The target was a bacterial protein containing DUF2442, a domain of unknown function, and the sequence shown may cover only one domain of it. The binder was an 86-residue minibinder.

Target sequence: MPDVTGVECLENHRLALTFEDGARRELDVTELVPFDGVFAPLRNQDYFRSVRVNSDIGTIVWPNGADFCPDVLYERSRPMGAAHAQTAGGAAARP

Starting binder sequence: MKITLKEFIEEPIPGQYAYIFEDEDGTEYLVHVKIKKDKIRLYLFDAKTGRQLGAAKYLTKDNIKNLKENALEFLKNYKEEQKKLQ

In silico complex, binder last:
Amino acid sequence: MPDVTGVECLENHRLALTFEDGARRELDVTELVPFDGVFAPLRNQDYFRSVRVNSDIGTIVWPNGADFCPDVLYERSRPMGAAHAQTAGGAAARP
Amino acid sequence: MKITLKEFIEEPIPGQYAYIFEDEDGTEYLVHVKIKKDKIRLYLFDAKTGRQLGAAKYLTKDNIKNLKENALEFLKNYKEEQKKLQ
């Protein structure tokens, strides 16, 4: 599984991630873990938005050391823009 | 507390391993080991659900010959922290 090279906050607790293979994916962090213990500060939006990539470990991290395994981030996320091609087509395509 | 090693897995990707432990209640935990550029990262998961439990633990390469003991200690520390939240 590739490491994470970029992160952007979306609305609420959603993230857009860039992986070292060039993939751009999105996920909702509330679906990964309960926000308790080391993850409890994520309930606060200003704190949640302090996320950054630590390139030495190849994943996202928050100031208190909370992180996620990049394999989990890749497997549990979904491609960004996958639905964009369907919308741009405009034709009656099968679902 | 009693924790039993149930399985050790060498993954196809070099430097990746897993230890599956079972506690006295029958709950299974997976400690995933990722070794890259002399850095050793441990991630703890609930083996049934695949949810990550807590933050990663980082080890130096001096600990590579004691990976099982470090993985077990990591799980024990997690369980002790969960008792404090009770």
């Amino acid at each position: 599984m590739p490491d994470v090279t970029g992160v952007e906050c979306l609305e609420n607790h959603r993230l857009a991630l860039t992986f070292e293979d060039g993939a751009r994916r999105e996920l909702d962090v509330t679906e990964l873990v309960p926000f308790d213990g080391v993850f409890a500060p994520l309930r606060n939006q200003d704190y949640f938005r302090s996320v950054r990539v630590n390139s030495d470990i190849g994943t996202i991290v928050w100031p208190n050391g909370a992180d996620f395994c990049p394999d989990v981030l890749y497997e549990r996320s979904r491609p960004m823009g996958a639905a964009h091609a369907q919308t741009a087509g405009g034709a009656a395509a099968r679902p | 507390m009693k924790i039993t090693l149930k399985e050790f897995i060498e993954e196809p990707i070099p430097g990746q391993y897993a230890y599956i432990f079972e506690d006295e209640d029958g709950t299974e935990y997976l400690v995933h080991v990722k070794i890259k550029k002399d850095k050793i990262r441990l991630y703890l998961f609930d083996a049934k659900t695949g949810r990550q439990l807590g933050a990663a633990k980082y080890l130096t390469k001096d600990n590579i010959k004691n990976l099982k003991e470090n993985a077990l200690e990591f799980l024990k520390n997690y369980k002790e922290e969960q008792k404090k939240l009770q």

The site centred on the target's loop residues D67, F68 and C69, with a helix carrying D71 and V72 just beyond them and I57 and D3 in other loops. The binder met this surface with several strands and their connecting loops. Its K34 and K36 formed salt bridges with D71 and D3, R41 and Y58 lay against I57, Y43 and F45 covered C69, and Q52, A56 and Y58 made hydrogen bonds to D67.

All structures and binding outcomes described here came from computational prediction, not from measurement. Each mutant was compared with the template, meaning the best design up to that point. Substitutions always refer to the binder.

## Mutant 1: K36A+Y43F+F45V

With K36A+Y43F+F45V, the modelled interaction got weaker. In the template, K36 paired with the target's D3, Y43 rested on C69, and F45 covered C69 and V72. The mutant could not be placed reliably on the target. It had lost a positive charge, a hydroxyl and an aromatic ring at once, and any of these might have mattered.

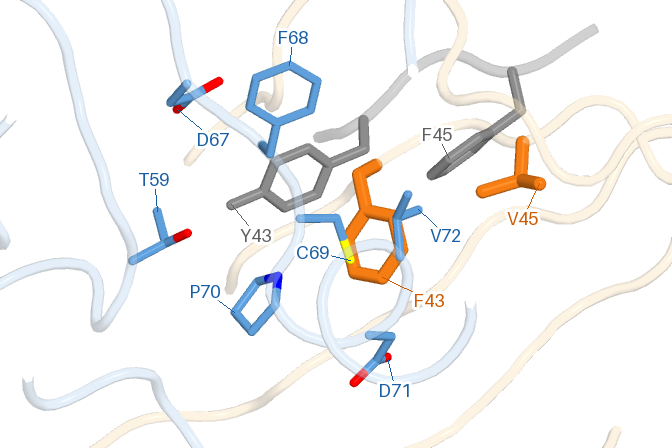
Y43F and F45V near the target's D67, C69 and V72, with old side chains in gray, new ones in orange and target residues in blue. Throughout, dashed lines are the polar contacts of just the one model drawn; the text follows the consensus of the predictions, so the two can differ.

## Mutant 2: R41E+Y43L+R51G

The combination R41E+Y43L+R51G was predicted to bind worse. R41 had leaned on the target's I57 and hydrogen-bonded to its backbone, Y43 had touched C69, and loop residue R51 had only grazed E31 to P34. No dependable complex emerged. Glutamate may have been unwelcome near the acidic D3 and D67, although its effect was not isolated.

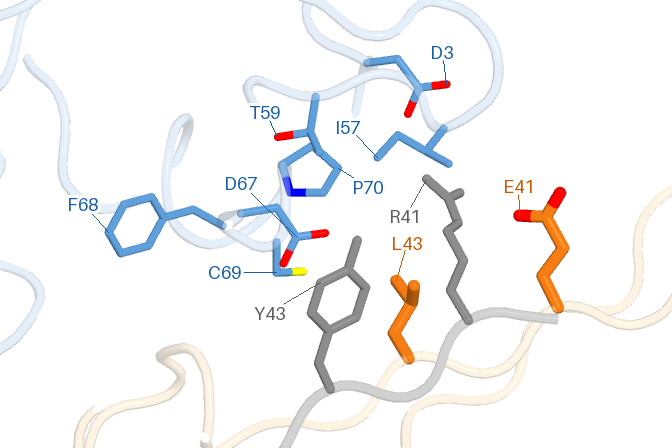
Y43L and R41E laid onto the template's pose, near the target's D3, I57, D67 and C69.

## Mutant 3: G54I+A55H+Y58K

G54I+A55H+Y58K scored below the template in predicted binding, and its position on the target was uncertain. The small loop residues G54 and A55 had brushed the target around V38, while Y58, on the following strand, had contacted I57 and hydrogen-bonded to D67. Crowding in the loop and loss of the tyrosine were both plausible causes.

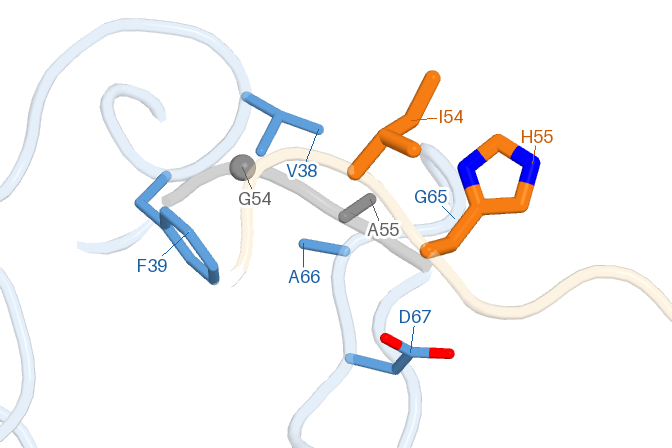
A55H and G54I beside the target's V38, F39 and G65 to D67.

## Mutant 4: A55L

A55L alone gave a poorer predicted binder. Alanine had made only glancing contact with the target's V38 and G65 to D67, and leucine yielded no trustworthy arrangement of the two chains. A lightly engaged residue need not have spare room around it, and this one probably sat too near the target's backbone to grow.

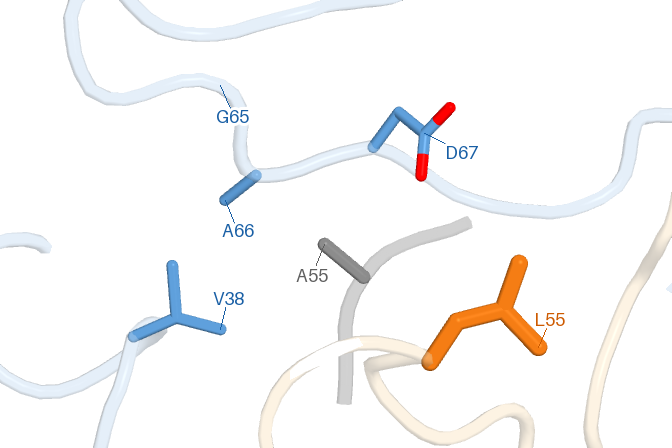
A55L laid onto the template's pose, beside the target's V38, G65, A66 and D67.

## Mutant 5: Q52K

The predicted effect of Q52K was negative. From its loop, Q52 had hydrogen-bonded to the target's backbone at D67 and C69 and rested against F68. With lysine, the binding mode was unresolved. A glutamine amide can both donate and accept hydrogen bonds, whereas a lysine side chain only donates, so it probably could not match this stretch of backbone.

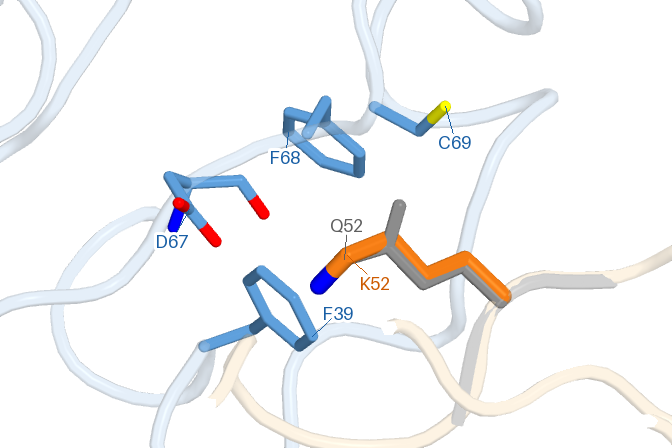
Q52K laid onto the template's pose, near the target's F39, D67, F68 and C69.

## Mutant 6: R41L+Y43N+F45L

R41L+Y43N+F45L weakened the modelled interaction. These residues lay along one face of the binder's fourth strand, where they had covered the target's I57, C69 and V72. All became smaller, and no reliable placement was found. The strand may have given up too much contact surface, but the result could not be assigned to one substitution.

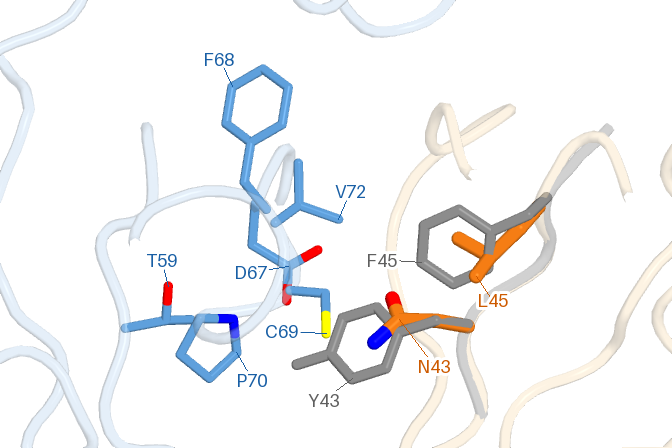
Y43N and F45L laid onto the template's pose, near the target's D67, C69 and V72.

## Mutant 7: A56I

The A56I mutant was predicted to bind worse, and its docking was uncertain. A56 had hydrogen-bonded to the target's D67 through its own backbone. Isoleucine retains that backbone, but its bulky, branched side chain may have hindered the close approach or the loop shape that the bond required.

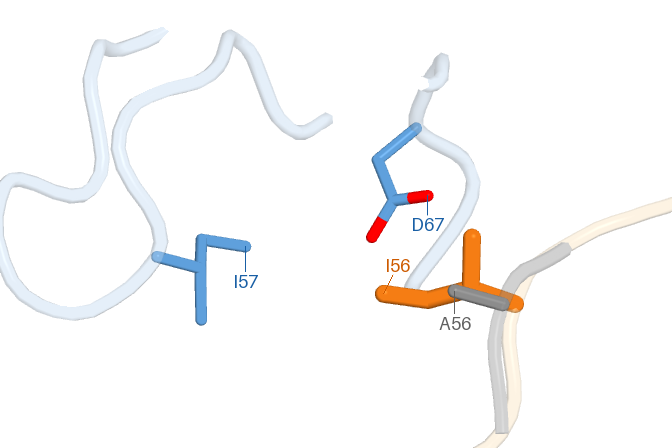
A56I beside the target's I57 and D67.

## Mutant 8: R51F

R51F left predicted binding about the same. Where arginine had skimmed the target, phenylalanine settled against the nonpolar L32, V33 and P34. Elsewhere, the binder's H32 gained a hydrogen bond to D71, K34 met P70 and K36 moved against D3, while Q52 lost contact with F68. The added contacts brought no clear advantage, and the substitution was not kept.

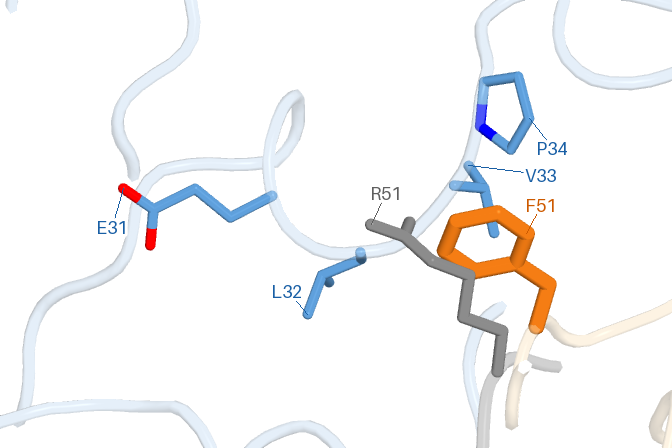
R51F beside the target's E31, L32, V33 and P34.

## Mutant 9: R41K

R41K scored below the template as a predicted binder. Arginine had both touched the target's I57 and hydrogen-bonded to its backbone, but lysine produced no convincing complex. Keeping the positive charge was therefore not enough, which suggested that the shape of the side chain mattered beside I57.

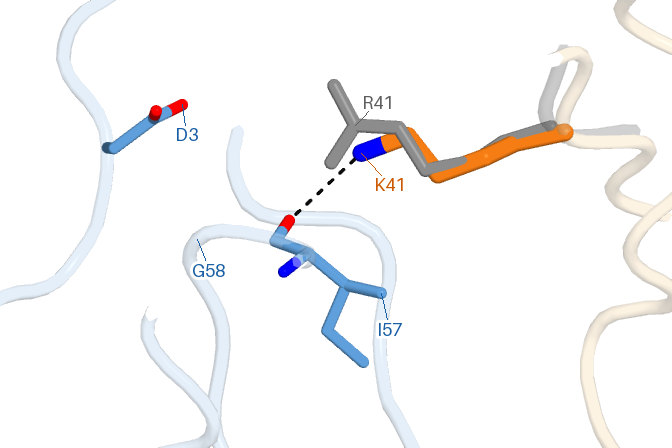
R41K near the target's D3, I57 and G58.

## Mutant 10: R51L

R51L made the modelled interaction weaker. Arginine's contact with the target's E31 to P34 had been slight, yet the leucine mutant could not be positioned with confidence. The contacts did not explain this, particularly as phenylalanine, also nonpolar, had been tolerated.

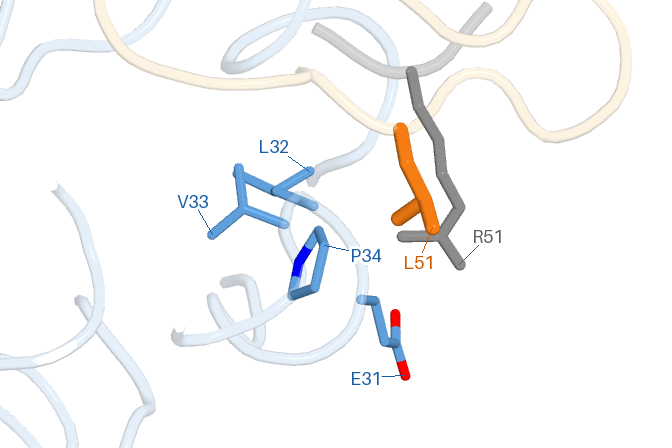
R51L beside the target's E31, L32, V33 and P34.

## Mutant 11: F45D

For F45D, the predicted effect was negative, and the complex was poorly defined. The phenylalanine ring had shielded the target's C69 and V72. Aspartate offered a short, charged group that is costly to remove from water, probably a poor match for this nonpolar patch.

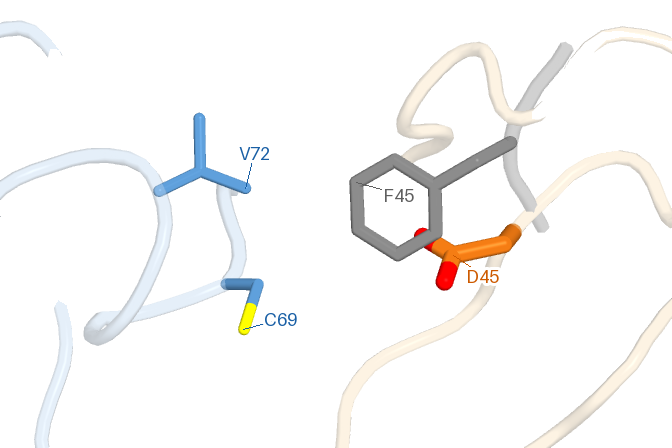
F45D facing the target's C69 and V72.

## Mutant 12: R41L

On its own, R41L was predicted to bind better, and the mutant became the template. Leucine gave up arginine's hydrogen bond to the target's backbone but kept the contact with I57. Around it, the binder's K36 also reached I57, and Y43 gained a hydrogen bond to D67 and contact with F68, although Y58 lost its bond to D67.

A compact nonpolar side chain apparently suited I57 better than a long, charged one. Mutant 6 had contained the same substitution, so its poorer prediction probably arose from the accompanying changes at positions 43 and 45.

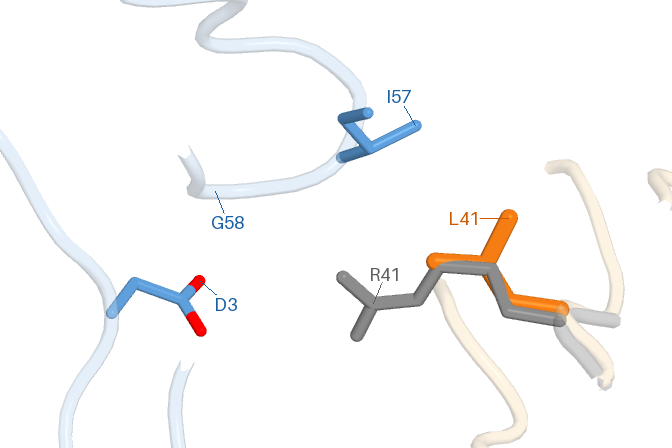
R41L near the target's D3, I57 and G58.

## Mutant 13: Y43L

Y43L produced a far poorer predicted binder, with no credible placement on the target. In the new template, Y43 hydrogen-bonded to the target's D67 and lay against F68 and C69. Leucine had neither a flat ring nor a polar group, so it presumably could not serve a spot where acidic and nonpolar residues adjoined.

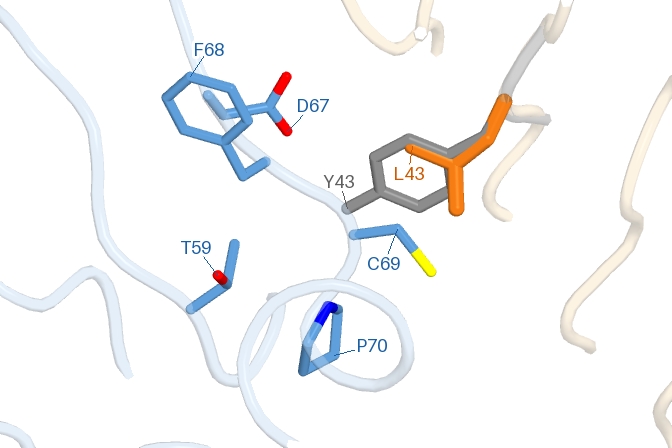
Y43L laid onto the template's pose, near the target's D67, F68 and C69.

## Mutant 14: Y43H

With Y43H, the modelled interaction got stronger, and the substitution was carried forward alongside R41L. Histidine preserved the hydrogen bond to the target's D67 and the contact with C69, and it lay against D67 in place of F68.

The position seemed to favor a ring bearing a hydrogen-bonding group, with the smaller ring perhaps fitting more comfortably. Phenylalanine and asparagine each offered only part of that chemistry, though both had been tried only in combinations.

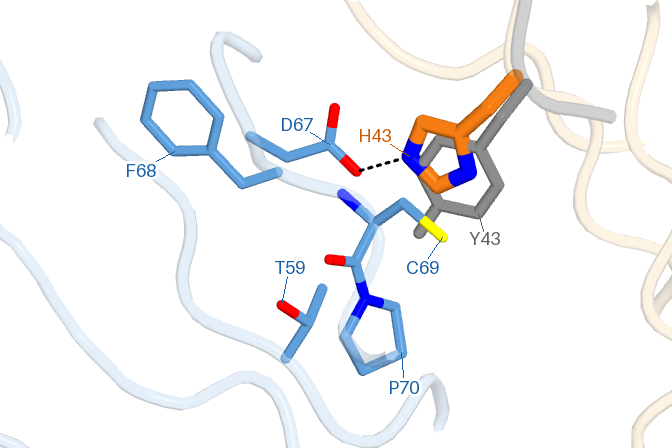
Y43H near the target's D67, F68 and C69.

## Mutant 15: Q16L+L41Y+A55I

Q16L+L41Y+A55I was predicted to bind far worse, and no reliable complex was obtained. Q16, on the second strand, had only skirted the target's D71, L41 had contacted I57, and A55 had sat close to G65 through D67. Enlarging A55 echoed mutant 4, but exchanging the favorable leucine for a bulky tyrosine could equally have been responsible.

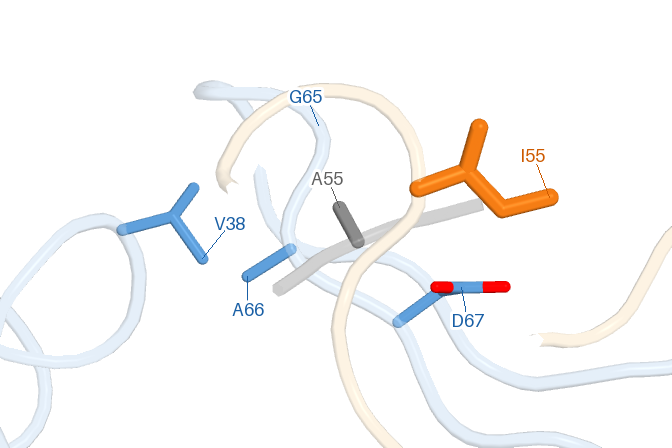
A55I laid onto the template's pose, beside the target's V38, G65, A66 and D67.

## Mutant 16: K36A+K39R+R51K

The predicted effect of K36A+K39R+R51K was strongly negative, with the binding mode left in doubt. In the template, K36 paired with the target's D3 and touched I57, K39 on the fourth strand also met I57, and R51 rested on P34. Two substitutions conserved charge, making the removal of the K36 salt bridge a natural suspect. K36A was never tested alone, however, and position 51 had already proved sensitive.

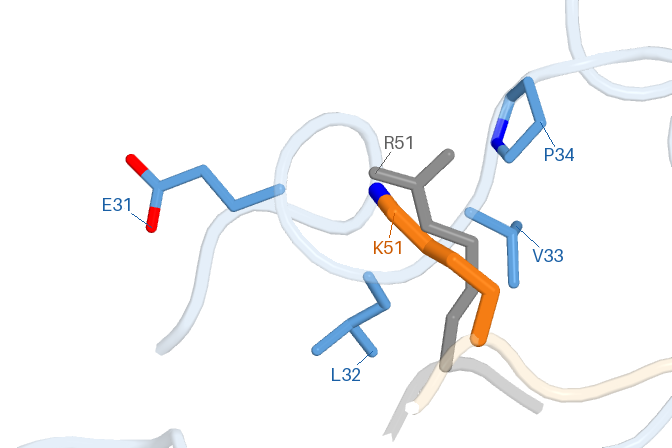
R51K beside the target's E31, L32, V33 and P34.

## Mutant 17: I13Q+K39L+A56G

I13Q+K39L+A56G scored far above the template in predicted binding, and all three substitutions were kept. In a binder loop, I13 had hardly reached the target's M1, whereas glutamine hydrogen-bonded to its backbone. L39 lay against D56, where lysine had contacted I57, and G56 retained the backbone hydrogen bond to D67. Elsewhere, K34 gained a bond to the M1 backbone, L41 reached P70, and Y58 recovered its bond to D67.

Glutamine supplied a polar group that isoleucine lacked, and glycine may have let its loop settle closer, consistent with the poorer result for A56I. No substitution could be credited individually.

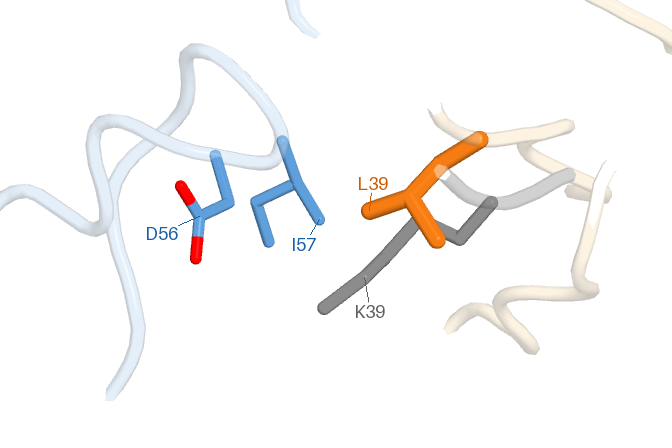
K39L beside the target's D56 and I57.

## What the target asked of a binder

The best design was mutant 17, which differed from the start by I13Q+K39L+R41L+Y43H+A56G. It was a far better predicted binder than the starting design, with a confidently modelled interface.

Final binder sequence: MKITLKEFIEEPQPGQYAYIFEDEDGTEYLVHVKIKKDLILLHLFDAKTGRQLGAGKYLTKDNIKNLKENALEFLKNYKEEQKKLQ

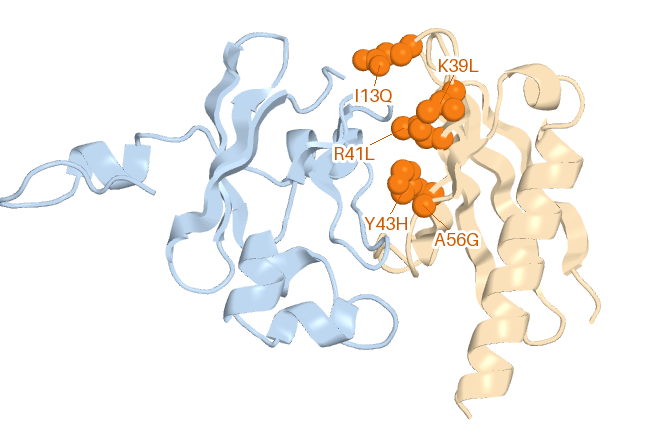
The whole final complex, with the target in pale blue, the binder in pale orange and side chains that differ from the start as orange spheres.

The predictions favored a binder whose fourth strand matched the target's chemistry residue by residue: a compact nonpolar leucine at 41 against I57 and P70, a polar ring at 43 between D67 and C69, and phenylalanine at 45 over C69 and V72. The target's D67 was the hydrogen-bonding hub, engaged by H43, Q52, Y58 and the backbone of G56. Glutamine at 52, which also bonded to the C69 backbone, and small residues at 55 and 56 suited this close approach.

Around that core, the best model kept K34 and K36 paired with the target's D71 and D3, Q13 bonded to M1, L39 against D56, R51 against V33 and P34, and the G50 backbone bonded to R76. Apart from position 51, where phenylalanine served about as well, none of these was varied in isolation.

The predictions disfavored lysine at 41 or 52, leucine at 43 or 51, aspartate at 45, and bulky side chains at 55 or 56. Neither conserving a charge nor adding contacts was enough to secure a better predicted binder.